# Fitting a helical minibinder to N-acetyltransferase p20

The starting design is a 74-residue minibinder that rests its second and third helices against the uncharacterized N-acetyltransferase p20 of Bacillus licheniformis.

Target: METLYTERLTLRKMELEDADVLCQYWSDPEVTKYMNITPFTDVSQARDMIQMINDLSLEGQANRFSIIVKETDEVIGTCGFNMIDQENGRAEIGYDLGRNHWGKGFASEAVQKLIDYGFTSLNLNRIEAKVEPENTPSIKLLNSLSFQKEGLLRDYEKAKGRLIDVYMFSLLKREYAG

Starting design: MSEIDRILDRLEEAFDGDFVRYVRMLKKLIRRKNYDREKVRRKIKRLIRMTRSYFSPEEAKERLRLLKELYRAV

Most contacts fall on one target helix. Binder Y22, M25, L47 and M50 cover its hydrophobic M49, M52 and L56, while lysines and arginines pair with its acidic D48, D55 and E59. However plausible, all structures and binding effects here are computed, not measured. Each mutant is built on the best design so far, called the parent.

## The rim and the target's loops

The first mutant combines K28I and Y54Q. Binder K28 hydrogen-bonds to target Q61, while Y54 bonds to target T38 and rests on F40. This mutant is expected to bind on par with the parent, which stays. I28 only grazes Q61, but Q54 still engages T38 and F40, so glutamine may be an adequate substitute for the ring.

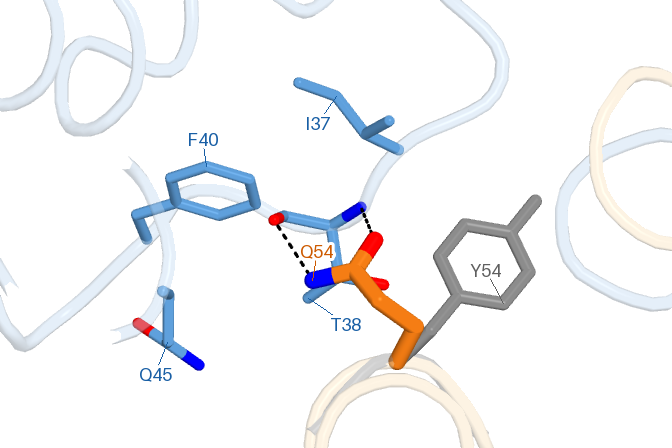
Y54Q, with the old binder overlaid on the new pose: old side chain gray, new orange, and target I37, T38, F40 and Q45 blue. Each close-up shows one of several predicted models, with close polar atoms joined by dashes; a bond that most other predictions lack is treated as absent in the text.

D16E lengthens a binder loop residue that only brushes target N36 and K158 through G161. The mutant is predicted to bind slightly better and becomes the parent. E16 lies against target K158 and A159 and hydrogen-bonds to the backbone of K160 and G161, so the extra reach may help a little.

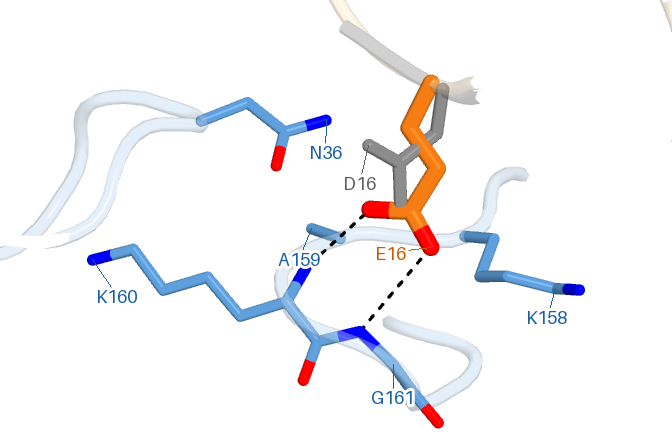
D16E beside target N36 and K158 through G161.

E16Y replaces that glutamate, and L29K changes a leucine resting on target E59. With both introduced, predicted affinity falls sharply, and the parent stays. K29 forms a salt bridge with E59, but Y16 loses target A159 and K160, and contacts with the target's hydrophobic patch thin out. The lost packing may outweigh the new charge pair.

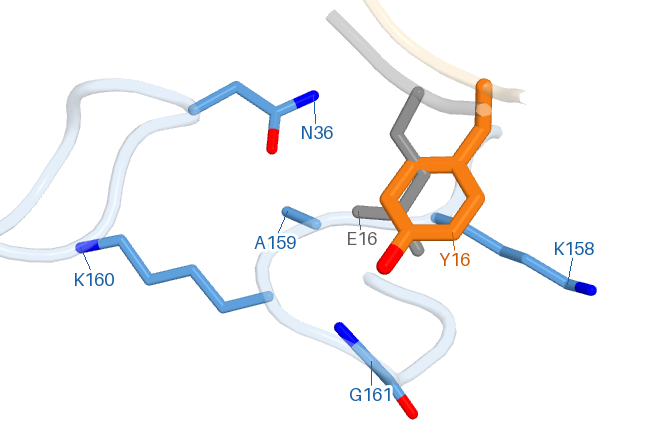
E16Y beside target N36 and K158 through G161.

K28I and Y54Q return with S53A. The old residues lie by target Q61, the T38 loop and Q45, respectively. By the model's reckoning, this is a slightly stronger binder, and all three mutations carry forward. A53 packs against Q45 and Q54 bonds to T38, though binder E16 loses its hydrogen bonds. Crediting S53A is tempting, but the parent has also changed since the other two were tried.

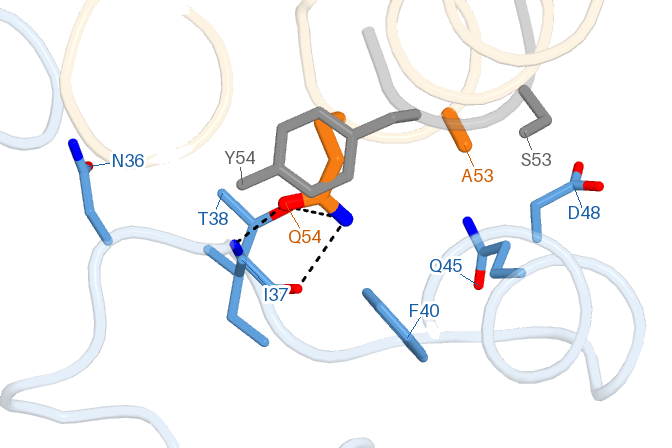
Y54Q and S53A near target I37, T38, F40 and Q45.

D5E alters a residue in the binder's first helix with no lasting target contact. The predicted takeaway is that binding holds steady, so the parent stays. E5 also makes no lasting contact and keeps the same charge, which probably explains the result.

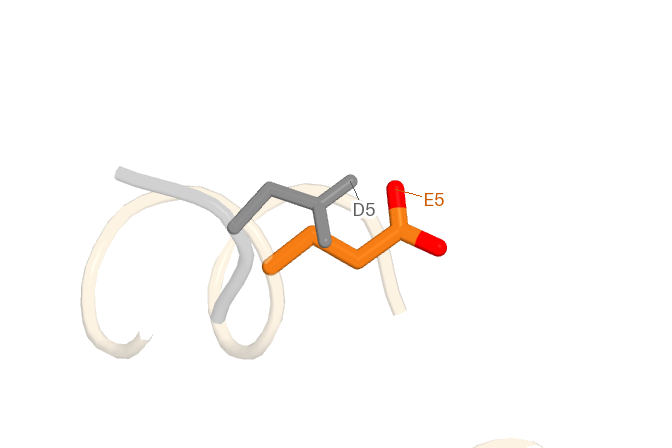
D5E, with no target residue close enough to draw.

## Along the target's helix

K43Y, R49Y and Q54F put aromatic rings where the binder touches target D55, pairs with D48 and bonds to T38, respectively. This mutant is expected to be a far weaker binder and is dropped. It cannot be placed reliably on the target, so its contacts are unknown. Removing three polar partners at once may be the cause.

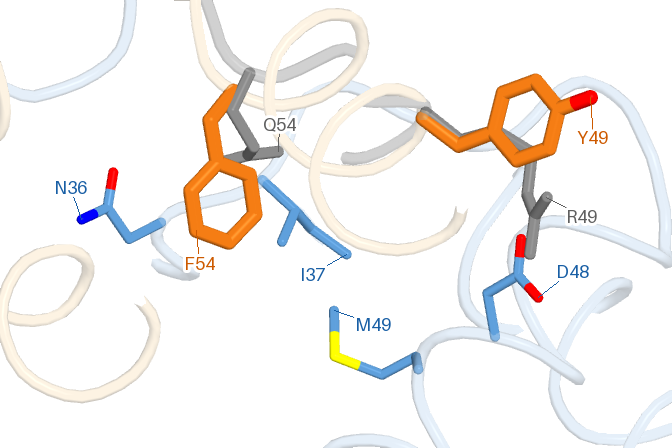
Q54F and R49Y near target N36, I37, D48 and M49, with the old binder overlaid on the new pose.

Next come D18F and M50F. Binder D18 has no stable contact in this parent, while M50 touches target F40, Q45, D48, M49 and M52. The mutant is predicted to bind more strongly, and it becomes the parent. F18 settles on target M52, I53 and L56, and F50 on F40, M49 and M52. Covering hydrophobic surface with a ring where a charge once sat is a likely reason, though neither mutation is tested alone.

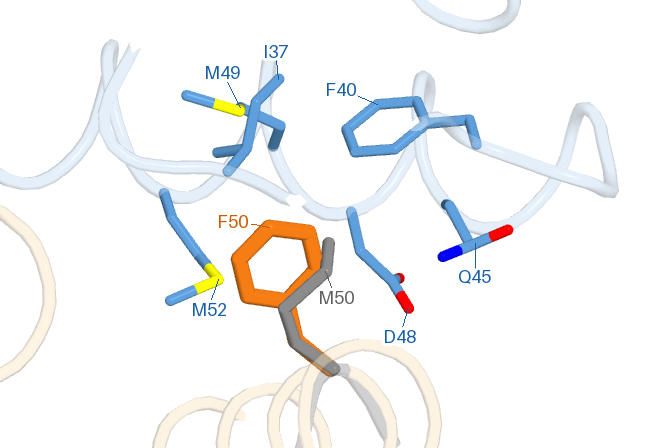
M50F among target F40, Q45, D48, M49 and M52.

E16G removes a side chain touching target K158, while F50M and A53S restore the original residues over target M52 and Q45. The mutant is modelled to bind about as well and is not kept. G16 makes little contact, M50 regains its broad footprint, and S53 hydrogen-bonds to Q45. Position 50 apparently does not require a ring.

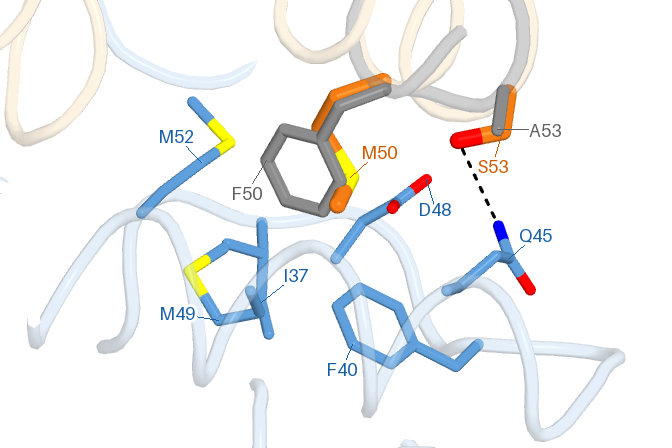
F50M and A53S near target F40, Q45, M49 and M52.

## The acidic flanks

M25V and L29V shorten binder residues that together cover target D55, L56 and E59, while R63K lies outside the interface. With these introduced, computed affinity holds steady, and the parent stays. Both valines still reach E59 and V25 keeps L56, which may be packing enough.

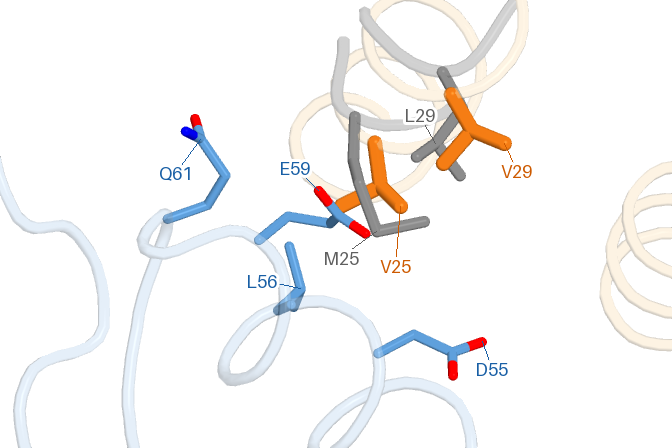
M25V and L29V facing target D55, L56, E59 and Q61.

L29V, over target E59, now joins E12I and F15G, at binder positions without lasting contacts. The model rates this a slightly stronger binder, and all three carry forward. V29 still touches E59, while I12 and G15 stay off the target. The contacts do not explain the gain.

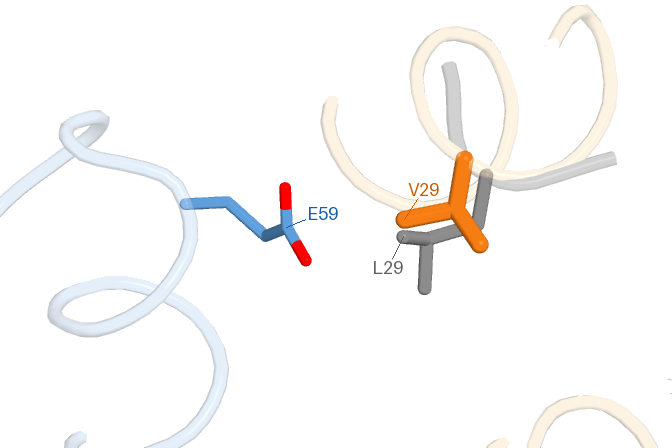
L29V beside target E59.

R49H changes the salt-bridge partner of target D48, and Q54S shortens the residue on target I37 and T38. The upshot is no real change in predicted binding, so the parent stays. H49 hydrogen-bonds to D48 and S54 to target Q45, perhaps making up for the lost bonds.

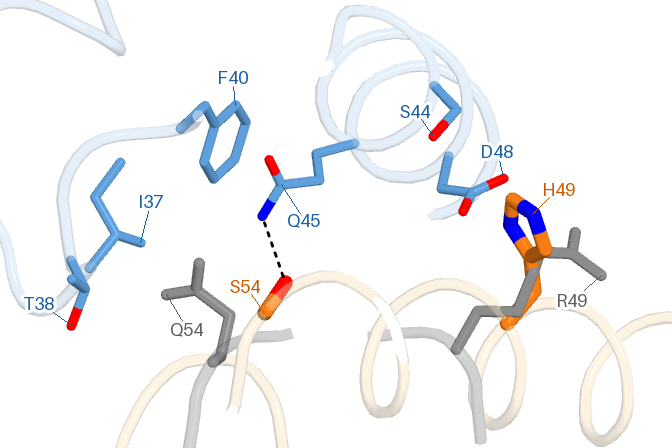
Q54S and R49H near target I37, T38, Q45 and D48.

E16D, R21Q and Y22W come together. E16 touches target K158, R21 bonds to the backbone of target N82, and Y22 covers target M52 and L56 while hydrogen-bonding to D55. The mutant is a weaker predicted binder and is dropped. D16 nearly lets go, Q21 keeps the N82 bond, and W22 keeps the packing but bonds to the M52 backbone instead of D55. Losing the tyrosine hydroxyl may contribute.

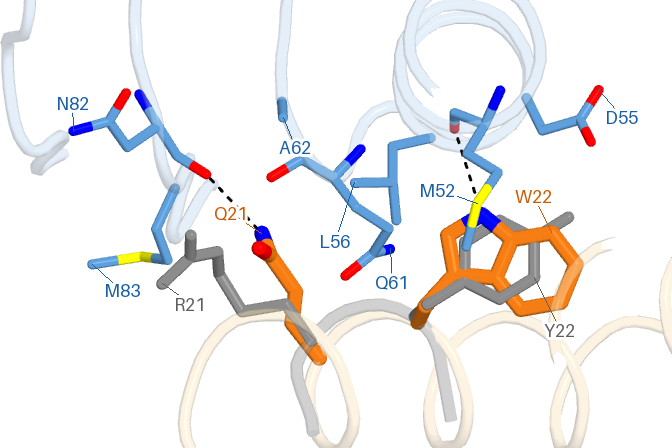
Y22W and R21Q near target M52, D55, L56, Q61 and N82.

E16D and Y22V revisit two of those contacts, while K43Y replaces a lysine paired with target D55. This mutant is expected to bind more weakly, and the parent stays. D16 keeps target K158 and Y43 bonds to target E59, but V22 only skims target L56. Stripping both packing and polar partners from around D55 is a plausible cause.

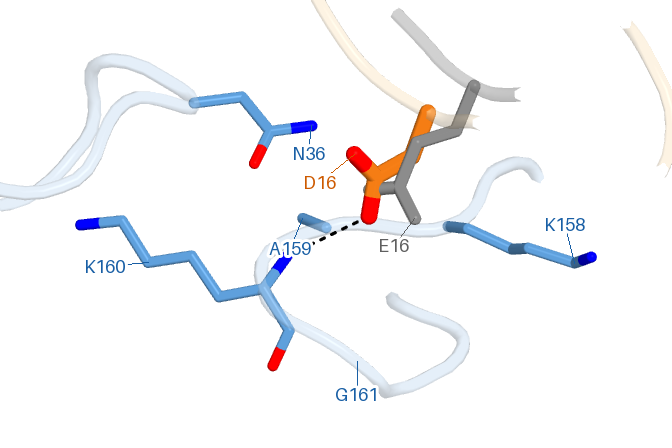
E16D beside target N36 and K158 through G161.

V29I adds one carbon to the residue resting on target E59. The mutant is predicted to bind about as well and is not kept. I29 makes the same contact, suggesting that this edge is indifferent to small changes in aliphatic size.

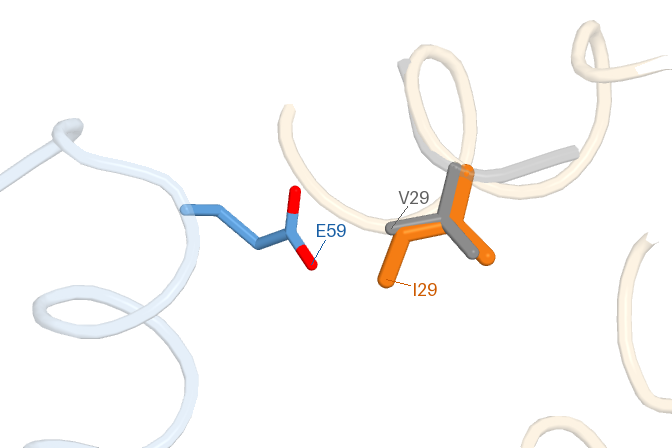
V29I beside target E59.

## The hydrophobic patch

F18L shrinks the residue covering target M49, M52, I53 and L56, and A53S changes the one on target Q45. With both introduced, expected affinity is about level, so the parent stays. L18 retains M49 and M52, and S53 bonds to Q45. A smaller hydrophobic residue seems adequate at 18, at least in this pairing.

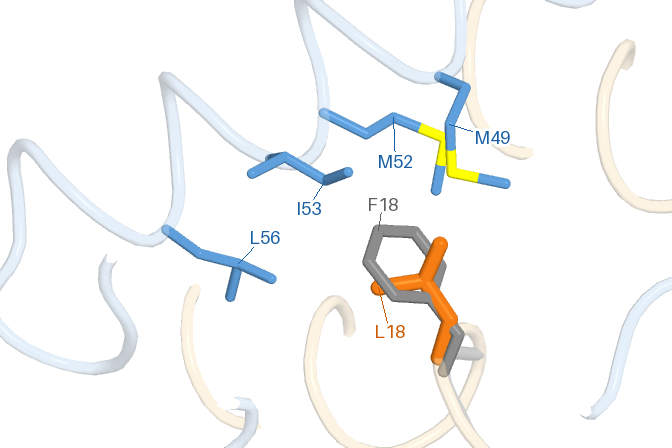
F18L facing target M49, M52, I53 and L56.

F18Y adds a hydroxyl over that patch, E16P replaces the residue on target K158, and F55Y changes a binder loop residue with no stable contact. By the model's reckoning, this is a far weaker binder, and it is dropped. No dependable binding arrangement emerges. A buried hydroxyl or a proline-constrained loop could be responsible, but the effects cannot be separated.

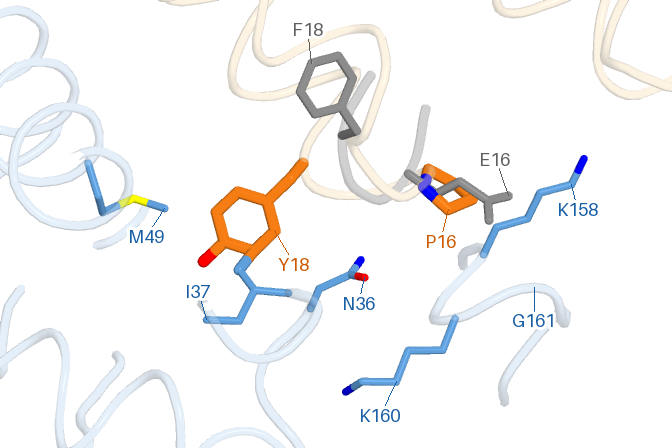
F18Y and E16P near target N36, I37, M49 and K158, with the old binder overlaid on the new pose.

F18W enlarges the same ring, and M25W adds bulk over target L56, E59 and Q61. The takeaway is that predicted binding deteriorates, and the parent stays. W25 keeps those neighbours, but W18 bonds to the backbone of target N36 and retains only M52 from the patch. Tryptophan may be too large to sit where phenylalanine does.

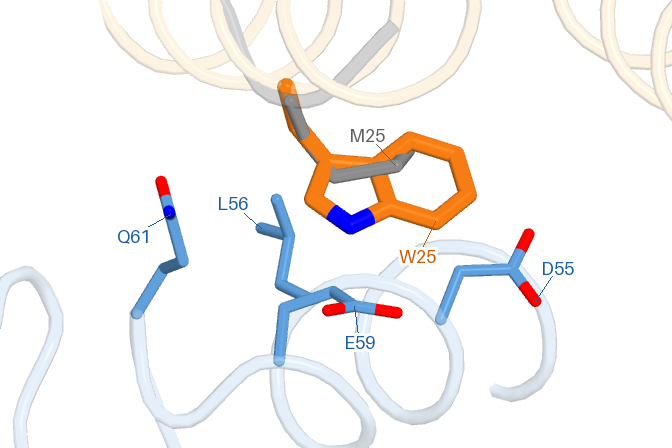
M25W facing target D55, L56, E59 and Q61.

L47Y and F50V change two residues on target M52, of which F50 also covers target M49. This mutant is expected to be a weaker binder and is dropped. Y47 stays on M52, while V50 touches target D48 and M52 but misses M49. Valine may lack the reach of methionine or phenylalanine, though the tyrosine could also cost something.

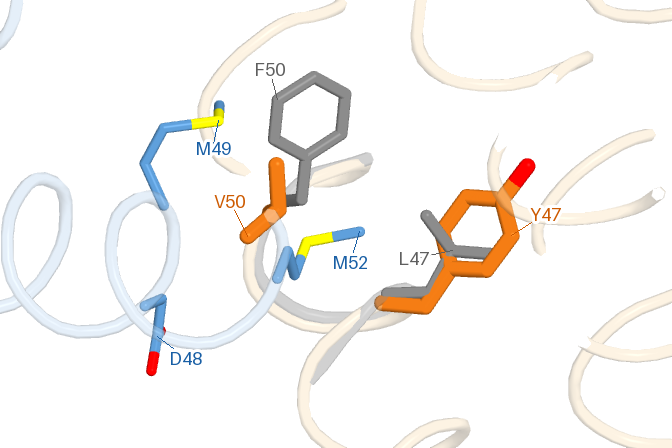
F50V and L47Y near target D48, M49 and M52.

## The whole interface

The best design carries E12I, F15G, D16E, D18F, K28I, L29V, M50F, S53A and Y54Q. It is predicted to bind far better than the starting design, and its interface is modelled with confidence.

Final design: MSEIDRILDRLIEAGEGFFVRYVRMLKIVIRRKNYDREKVRRKIKRLIRFTRAQFSPEEAKERLRLLKELYRAV

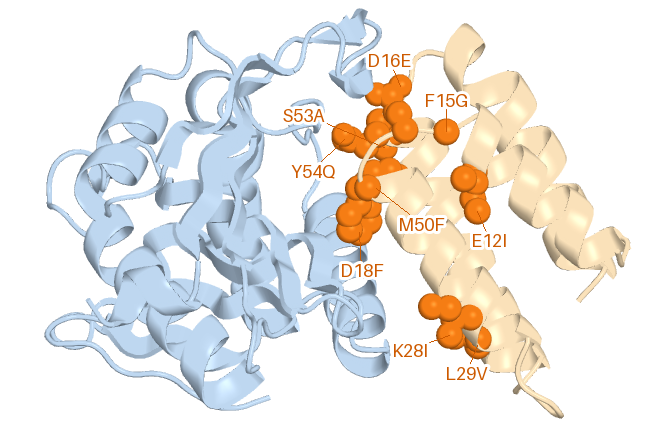
The final complex, with the target pale blue, the binder pale orange and the changed side chains as orange spheres.

The predictions favor hydrophobic cover for target M49, M52, I53 and L56. On the binder, that means phenylalanine or perhaps leucine at 18, leucine at 47, and phenylalanine or methionine at 50. Tyrosine at 22 both packs there and hydrogen-bonds to target D55.

Around this core, they favor polar partners: binder R32, K43, R46 and R49 for target E59, D55 and D48, and a hydrogen-bonding residue at 54. Glutamate at 16 offers a small edge over aspartate, and modest nonpolar side chains suffice at 25 and 29.

They lean against tyrosine or tryptophan at 18, replacing Y22, valine at 50, tyrosine at 43, and proline or tyrosine at 16. Each of these warnings comes from a mutant with several mutations, so the individual blame remains an inference.